The starting design is a nanobody (VHH) of 118 residues, modelled against an insect glutathione-specific gamma-glutamylcyclotransferase. All structures and binding outcomes here are computational predictions, and none comes from an assay.

Target sequence: MDSVNNICQNCNELWVFGYGSLVWKNADFEFESSVAGFLKGFKRRFYQNSIDHRGTEKFPGRVVTLIKSDDQNERVYGMGYKISNDKIMKVLNHLDYREKNGYERCETFFYPINNEQLKKKTIVYVANETNPSWNSDHDLHSIARQVFKAIGPSGDNISYVYNLCNAMREHFPNHYHEDRHLFELEKLLKEMKEKASE

Starting design: QLQLVESGGGLVQAGGSLRLSCTASGSVSFMGWFRQGPGKEREFVASIFWSDGSTYYADSVKGRFTISRDNAKNTLYLQMNSLKSEDTAVYYCAALPLRISSKGSEHWGKGTRVTVSS

A model of the two together, with the target as the first chain:
């Protein structure tokens, strides 16, 4: 075992990693700092219905979750938020309430984009196929049609996708294109919007 | 509803030791100790993730206090050594249940008093 690989700078730090709205939206919890970075061994996918933010019960939207990847080098780019130990119970309770529709707390590491050697232990919220809002229709055109029409209390579902894409371009100018699922979805939505204005 | 029962508080001389315990009634994902001294706000002492045993400590207790768990007994411990008068506080056990629910997830014990005399 290589002892260099076991060096954990800031092991007394606790982080929360966001890969959806937390990539562009102001965090609604207290944090000390934020760092752009990535998870390894995951895929970002619009496989979760949104019945309370980007859609309704009658007309659900789509938001992202994480899927485990067979390729341990596959990356999900997002934002790490450092949480004060004094605030951890309050922040986690808040996030649990916000993610109460079947997301689970998971523990993993994220890698700061400008300092990948200094991985950070982090909490991430994940929804899987046991989640009541899981949508097994994984066809990208089906996802696009749903996103195009859905509107919820947090705004239309299209804006969720565009905001995430814009934040990805801003924070990860050399890497955003690696997320083919996200950016192919954006392309489909733009094409659909152009057709609707004709 | 998750229930948390603390024990082990008491009066101890400066330089002495105490061990606090907290038993949870159900499955947890995260547990920790917080304390509130006279006229002070509640502050973090130490915490542990139940899944992998990763621990976190406030700077003021690092090296003197050790947090640990017993999975079989569903019990959290805090071994407090080299106690100082400033460690005098009510110590609270806190936990997040393994299953997230719409009714909130944060749970607190009633607290156990630790008094460190000079």
């Amino acid at each position: 075992m290589d002892s260099v690989n076991n060096i954990c700078q800031n092991c007394n730090e606790l982080w929360v990693f966001g890969y959806g709205s937390l990539v562009w939206k102001n965090a609604d919890f207290e944090f000390e700092s934020s760092v752009a970075g990535f998870l390894k061994g995951f895929k970002r996918r619009f496989y979760q219905n949104s019945i309370d933010h980007r859609g309704t019960e009658k007309f659900p939207g789509r938001v992202v979750t994480l899927i485990k990847s067979d390729d341990q080098n596959e990356r999900v780019y997002g934002m790490g938020y450092k949480i004060s130990n004094d605030k951890i119970m309050k922040v986690l309770n808040h996030l649990d309430y916000r993610e109460k529709n079947g997301y689970e707390r998971c523990e993993t590491f994220f890698y700061p984009i400008n300092n990948e050697q200094l991985k950070k232990k982090t909490i991430v919220y994940v929804a899987n196929e046991t989640n009541p809002s899981w949508n097994s229709d994984h066809d990208l055109h089906s996802i696009a049609r749903q996103v195009f029409k859905a509107i919820g209390p947090s705004g239309d579902n299209i804006s969720y996708v565009y905001n995430l894409c814009n934040a990805m371009r801003e924070h990860f100018p050399n890497h955003y294109h690696e997320d083919r699922h996200l950016f192919e979805l954006e392309k489909l939505l733009k094409e659909m919007k152009e057709k609707a204005s004709e | 509803q998750l229930q948390l029962v603390e024990s082990g508080g008491g009066l101890v001389q400066a330089g002495g030791s105490l061990r606090l315990s907290c038993t949870a009634s159900g499955s947890v994902s995260f547990m920790g100790w917080f304390r509130q001294g006279p006229g002070k706000e509640r502050e973090f002492v130490a915490s542990i993730f139940w899944s992998d045993g990763s621990t976190y400590y406030a700077d003021s207790v690092k090296g003197r206090f050790t947090i640990s768990r017993d999975n079989a007994k569903n019990t959290l411990y805090l071994q407090m050594n080299s106690l100082k008068s400033e460690d005098t506080a009510v110590y609270y056990c806190a936990a997040l249940p393994l299953r997230i629910s719409s009714k909130g997830s944060e749970h607190w014990g009633k607290g156990t008093r630790v008094t460190v005399s000079s």

Residues are numbered sequentially along each chain, without an antibody numbering scheme. The binder's Phe30, Phe34, Ala94, Leu96 and Trp108 gather around Met89 on a target helix. Binder residues 49 to 54 face target strands bearing Glu107, Lys121 and Ile123, while binder Tyr56 lies along the target loop from Asn12 to Leu14. Each round alters the reference, meaning the best design so far, and is judged against it.

Q: The first round puts tyrosine in place of binder Ser51, which hydrogen-bonds to target Glu107. What does that do to predicted affinity?

A: It reduces it sharply, and the start remains the reference. Tyr51 only grazes Glu107, and the hydrogen bond is gone. The long ring probably carries its hydroxyl beyond the spot that serine reaches.

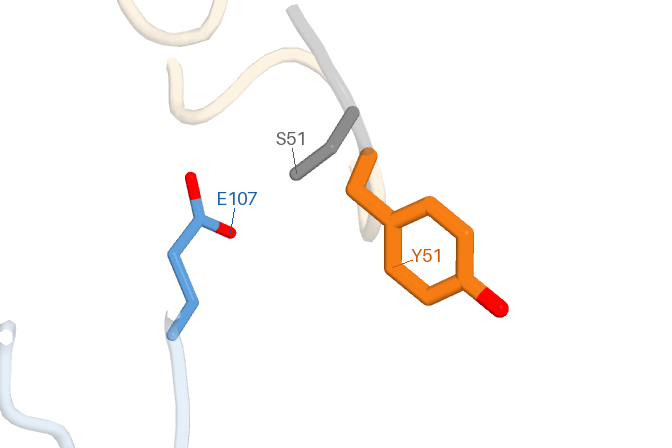
Tyrosine (orange) in place of binder Ser51 (gray), with target Glu107 (blue). Throughout, dashed lines are the polar contacts of just the one model drawn; the text goes by what most predictions agree on, which may be fewer bonds.

Q: Binder Ser54 hydrogen-bonds to target Lys121. Is threonine in place of Ser54 harmful or helpful to the complex?

A: Helpful, by prediction, so Thr54 enters the reference. The hydrogen bond stays, and binder Ile100 gains contact with target Arg105. Threonine's branch may steady the loop, though the local contacts do not explain the gain.

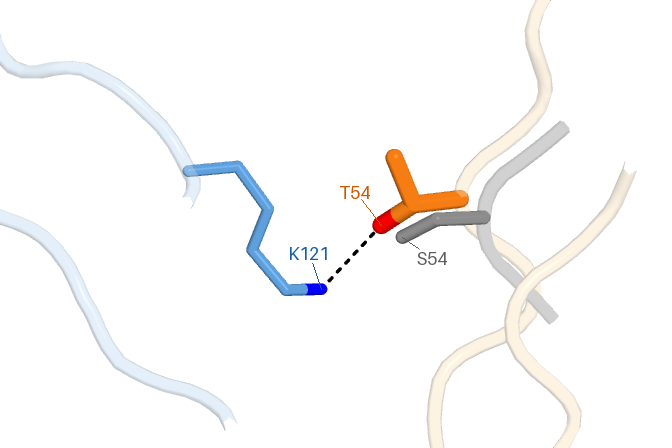
Threonine in place of binder Ser54, with target Lys121.

Q: Binder Glu106 rests against target Met89 and Asn93, with a backbone hydrogen bond to the latter. Is binding gained or reduced with glutamine in place of Glu106?

A: Gained, in the model, and Gln106 is carried forward. It still touches and bonds to Asn93, while binder Thr54 and Thr55 pick up contacts with target Asn12. Shedding a negative charge may suit a helix that also bears the target's acidic Asp96.

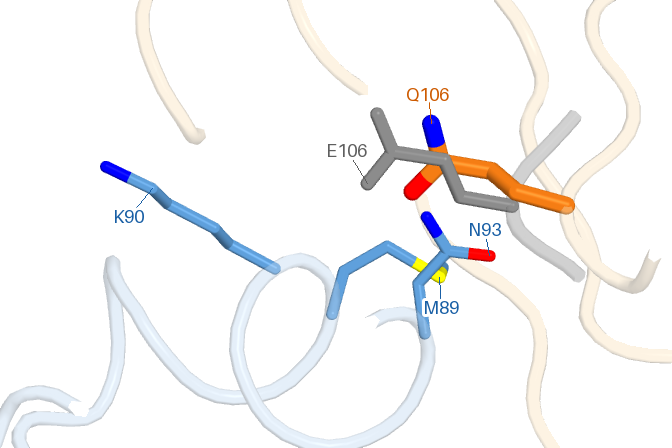
Glutamine in place of binder Glu106, with target Met89, Lys90 and Asn93.

Q: Binder Phe30 touches target Ile88 and Met89, and binder Phe49 covers target Leu14, Glu107, Lys121 and Ile123. Does binding get worse or better with tyrosine in place of Phe30 and valine in place of Phe49?

A: Much worse, the prediction says, and neither swap is kept. Tyr30 meets target Leu92 instead, and Val49 scarcely reaches Glu107 and Lys121. Lost hydrophobic cover is the likely cause, but the blame cannot be divided between the swaps.

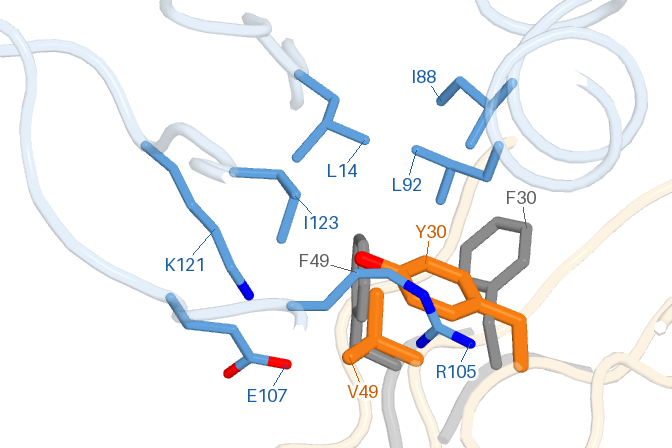
Tyrosine in place of binder Phe30 and valine in place of Phe49, with target Leu14, Ile88, Leu92, Glu107, Lys121 and Ile123.

Q: Binder Tyr56 spans the target's Asn12, Glu13, Leu14, Asn85 and Ile88. With threonine in place of Tyr56, would binding suffer?

A: Yes, predicted binding suffers, and the reference stands. Of those partners, Thr56 keeps only Asn12. It seems too short to bridge the target's loop and helix.

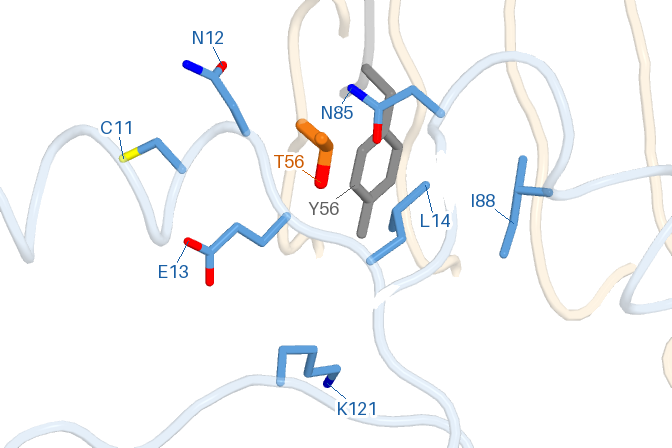
Threonine in place of binder Tyr56, with target Asn12, Glu13, Leu14, Asn85 and Ile88.

Q: Is alanine in place of binder Tyr56, the ring lying between that loop and helix, an upgrade or a downgrade?

A: A predicted downgrade, so tyrosine stays. Ala56 likewise touches only target Asn12. A small polar side chain and a small nonpolar one both fall short, which points to the missing ring surface.

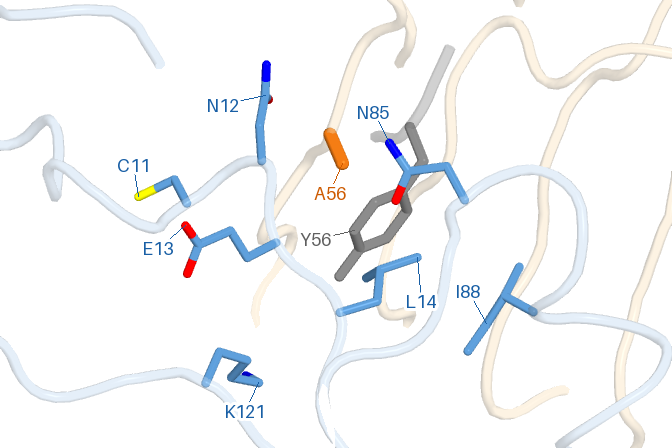
Alanine in place of binder Tyr56, with target Asn12, Glu13, Leu14, Asn85 and Ile88.

Q: In the reference, binder Ala94 just brushes target Met89. What does leucine in place of Ala94 do to affinity?

A: Computed affinity falls steeply, and the swap is dropped. Leu94 does settle against Met89, so the contacts do not explain the loss. One possibility is that the extra bulk crowds the binder's own neighbouring side chains.

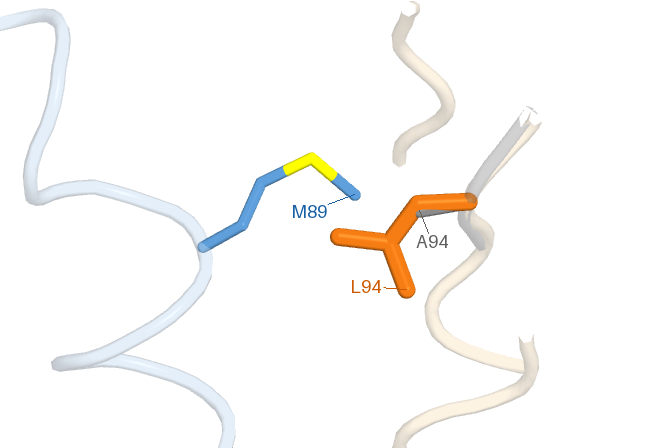
Leucine in place of binder Ala94, with target Met89.

Q: Binder Ser29 hydrogen-bonds to target Arg105, and binder Ser101 hardly reaches target Lys100. Is phenylalanine in place of Ser29, with arginine in place of Ser101, harmful or helpful?

A: Helpful, as modelled, and both swaps join the reference. Phe29 lies across target Arg105, Glu107 and Ile123, while Arg101 stays at the fringe of Lys100. Binder Leu98 also gains a backbone hydrogen bond to Arg105. The ring's cover of the strands is a plausible reason, although neither swap is tested alone.

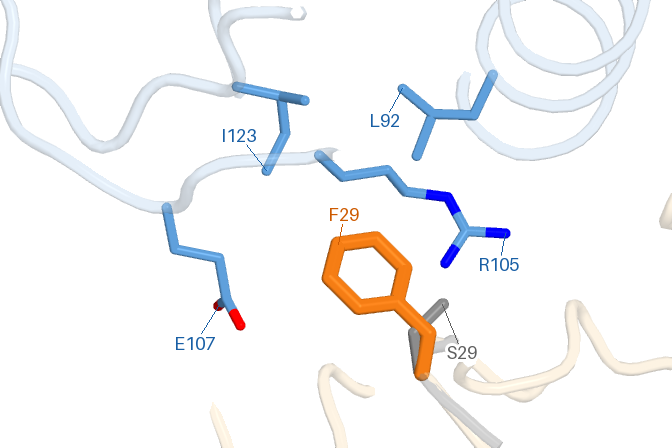
Phenylalanine in place of binder Ser29, with target Leu92, Arg105, Glu107 and Ile123.

Q: Binder Tyr56 now also hydrogen-bonds to the backbone of target Glu13, and binder Gly104 skims target Asn93. Does binding get worse or better with aspartate in place of Tyr56 and isoleucine in place of Gly104?

A: Far worse, by prediction, so the reference holds. Asp56 touches and hydrogen-bonds to target Asn85 but gives up the loop, and Ile104 still only skims Asn93. Losing the ring and placing a charge near Glu13 could both hurt, as could losing glycine's flexibility.

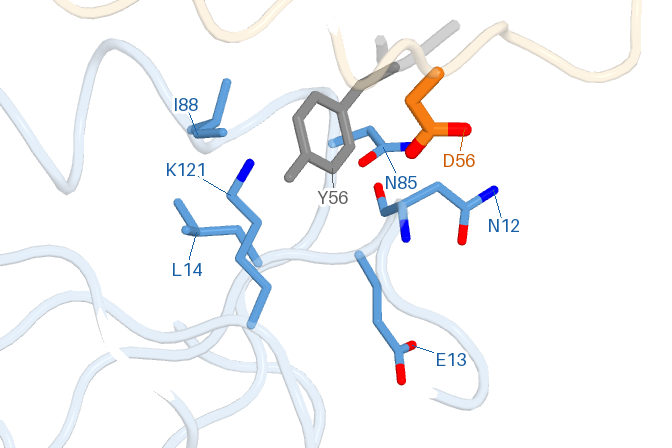
Aspartate in place of binder Tyr56, with target Asn12, Glu13, Leu14, Asn85 and Ile88.

Q: Binder Asp52 forms a salt bridge with target Lys121 but sits near the like charge of target Glu107. With tyrosine in place of Asp52, would binding suffer?

A: Yes, it is expected to, and aspartate stays. Tyr52 leans on Lys121 without pairing with its charge. The salt bridge appears to be worth more than relief from the repulsion.

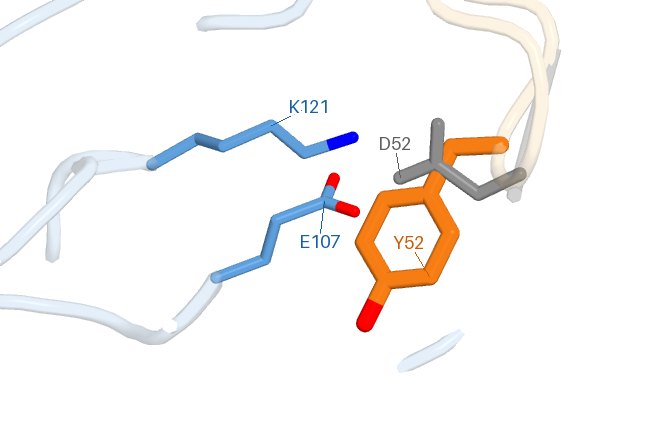
Tyrosine in place of binder Asp52, with target Glu107 and Lys121.

Q: Binder Met31 makes only glancing contact with target Met89. Binder Ser105 touches and hydrogen-bonds to target Asp96, and has a backbone hydrogen bond with target Asn93. Is tyrosine in place of Met31, with lysine in place of Ser105, an upgrade or a downgrade?

A: A large predicted downgrade, and both are discarded. Tyr31 bonds to target Asn85 and presses on Ile88 and Met89, while Lys105 loses serine's bonds. The whole binder shifts, and its Phe30 leaves Ile88 and Met89. The new ring may be displacing Phe30, though lysine could contribute to the loss.

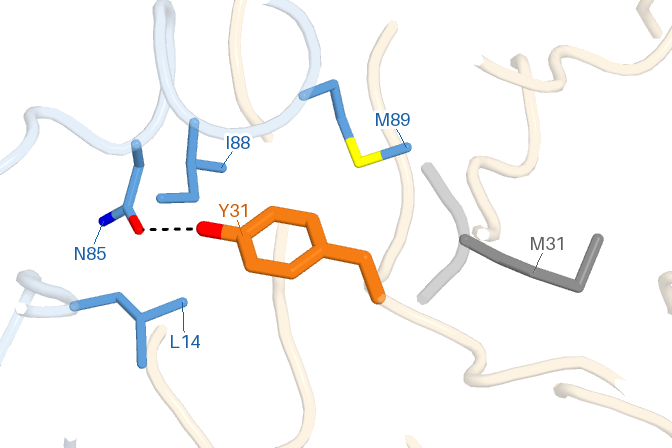
Tyrosine in place of binder Met31, with target Leu14, Asn85, Ile88 and Met89.

Q: Binder Tyr56 bridges the target's loop and helix, and binder Leu96 sits against target Met89, Leu92 and Asn93. Is binding gained or reduced with leucine in place of Tyr56 and glutamine in place of Leu96?

A: Reduced, in the model, leaving the reference unchanged. Leu56 reaches only target Asn12 and Glu13. Gln96 keeps Met89 and Leu92 and hydrogen-bonds to Asn93. The smaller footprint at 56 fits the earlier losses there, but glutamine's share is unknown.

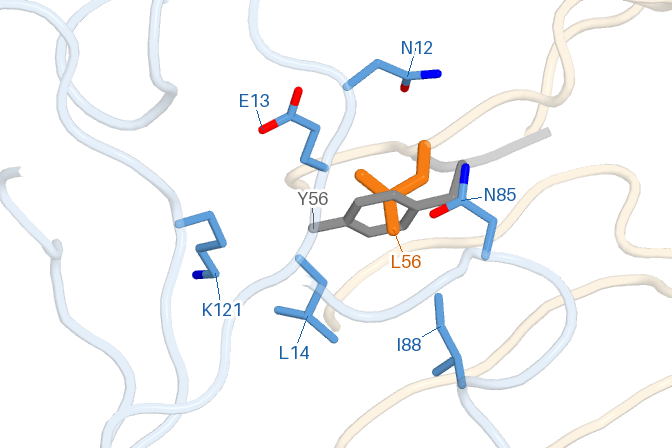
Leucine in place of binder Tyr56, with target Asn12, Glu13, Leu14, Asn85 and Ile88.

Q: This round returns to binder Asp52, paired with target Lys121 beside Glu107. What does leucine in place of Asp52 do to affinity?

A: It greatly reduces predicted affinity and is not kept. Leu52 touches Glu107, the salt bridge disappears, and binder Ser51 loses its hydrogen bond to Glu107. That further loss may be why leucine costs more than tyrosine here.

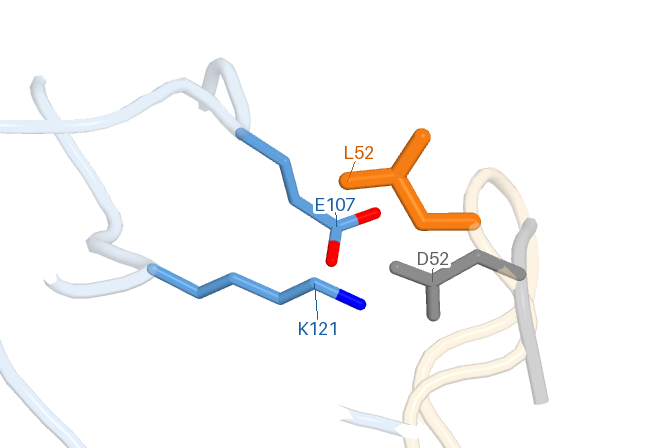
Leucine in place of binder Asp52, with target Glu107 and Lys121.

Q: Binder Thr55 makes a backbone hydrogen bond to target Asn12. Is glutamine in place of Thr55 harmful or helpful?

A: Neither; the prediction is roughly neutral, and the reference keeps threonine. Gln55 makes the same bond, which presumably depends little on the side chain.

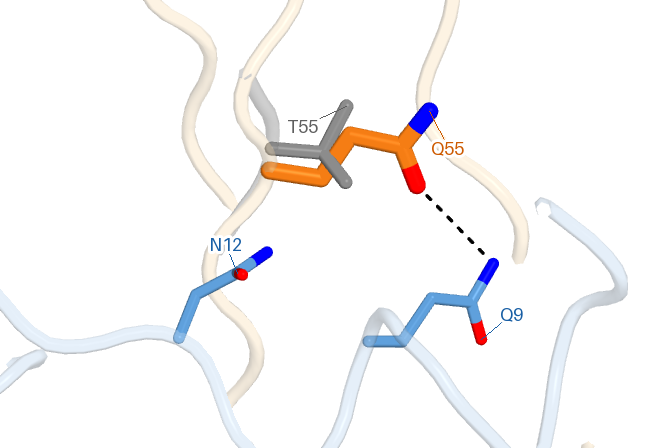
Glutamine in place of binder Thr55, with target Gln9 and Asn12.

Q: Binder Tyr56 covers the target's loop and helix and bonds to the backbone of target Glu13. Does binding get worse or better with phenylalanine in place of Tyr56?

A: Most likely neither, as the computed result is about the same, and tyrosine stays. Phe56 loses the hydrogen bond yet still touches target Asn12, Glu13, Leu14, Asn85 and Ile88. This suggests that the ring matters much more than the hydroxyl.

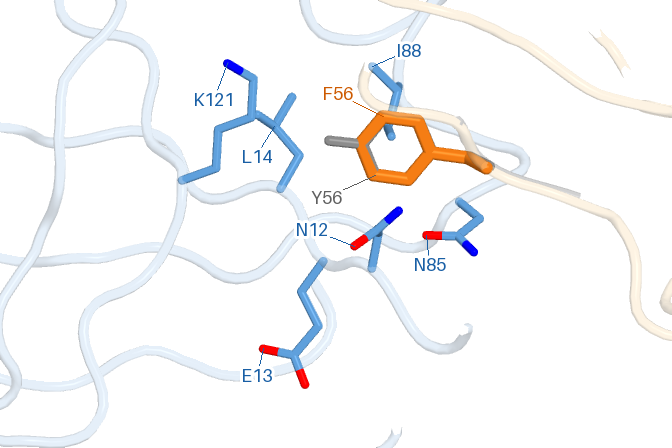
Phenylalanine in place of binder Tyr56, with target Asn12, Glu13, Leu14, Asn85 and Ile88.

Q: Binder Ser51 bonds to target Glu107, and binder Tyr56 stretches from target Asn12 across to Ile88. With aspartate in place of Ser51 and leucine in place of Tyr56, would binding suffer?

A: Yes, modelled binding suffers, and neither is carried forward. Asp51 sets a negative charge beside Glu107, and Leu56 again reaches only target Asn12 and Glu13. Repulsion, reduced cover or both could be responsible.

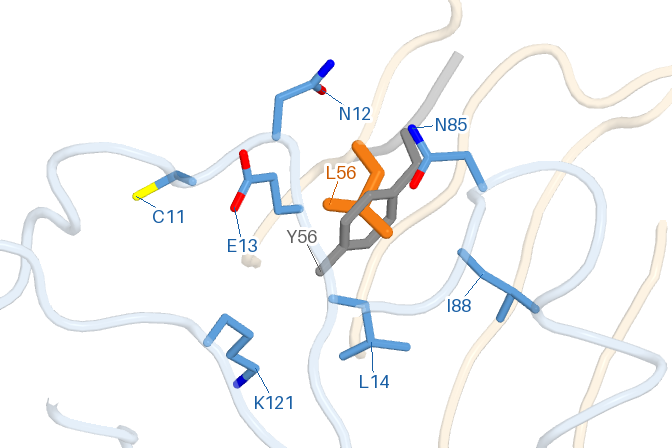
Leucine in place of binder Tyr56, with target Cys11, Asn12, Glu13, Leu14, Asn85 and Ile88.

Q: Binder Leu98 has a backbone hydrogen bond to target Arg105, and binder Ser105 bonds to target Asn93 and Asp96. Is glutamine in place of Leu98, with histidine in place of Ser105, an upgrade or a downgrade?

A: Neither; it is predicted to be a sideways move, and the reference stands. Gln98 keeps the backbone bond, whereas His105 loses serine's bonds and merely brushes Asn93. Those bonds seem dispensable, unless the swaps offset each other.

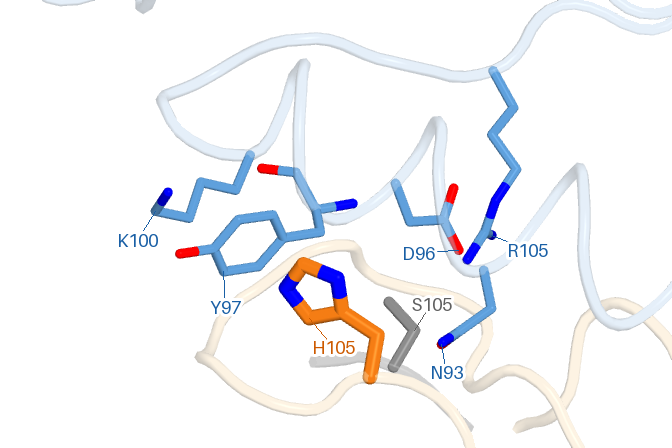
Histidine in place of binder Ser105, with target Asn93, Asp96, Tyr97, Lys100 and Arg105.

The best design of the series carries phenylalanine in place of Ser29, threonine in place of Ser54, arginine in place of Ser101 and glutamine in place of Glu106. It ranks far above the start in predicted binding, and its interface is modelled with confidence.

Final design: QLQLVESGGGLVQAGGSLRLSCTASGSVFFMGWFRQGPGKEREFVASIFWSDGTTYYADSVKGRFTISRDNAKNTLYLQMNSLKSEDTAVYYCAALPLRIRSKGSQHWGKGTRVTVSS

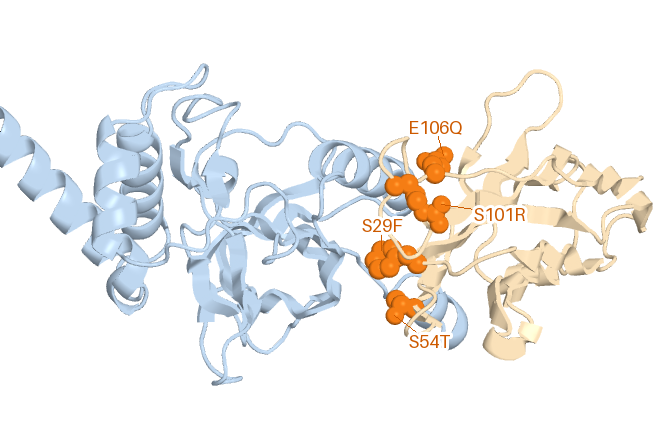
The final complex, with the target pale blue, the binder pale orange and side chains that differ from the start as orange spheres.

For this target, the predictions favor broad aromatic cover with well-placed polar partners. The clearest case is binder position 56, where tyrosine or phenylalanine links the target's Asn12 loop to its helix. Paired swaps also support, less directly, phenylalanine at binder position 30 against target Ile88 and Met89, and at 29 and 49 over the strands around target Ile123.

At the target's Glu107 and Lys121, the predictions favor a binder with a small hydrogen-bonding serine at 51, a salt-bridging aspartate at 52 and threonine at 54. Along the target helix, they prefer neutral glutamine to glutamate at binder position 106, and alanine to leucine at 94. Binder positions 55 and 98 bond through the backbone and appear more tolerant.

The swaps to avoid, by these predictions, are those that remove the ring at binder position 56, remove the charge at 52, or add bulk at 51 or 94. An acid at 51 and a ring at 31 are also suspect, though each appears only alongside another swap.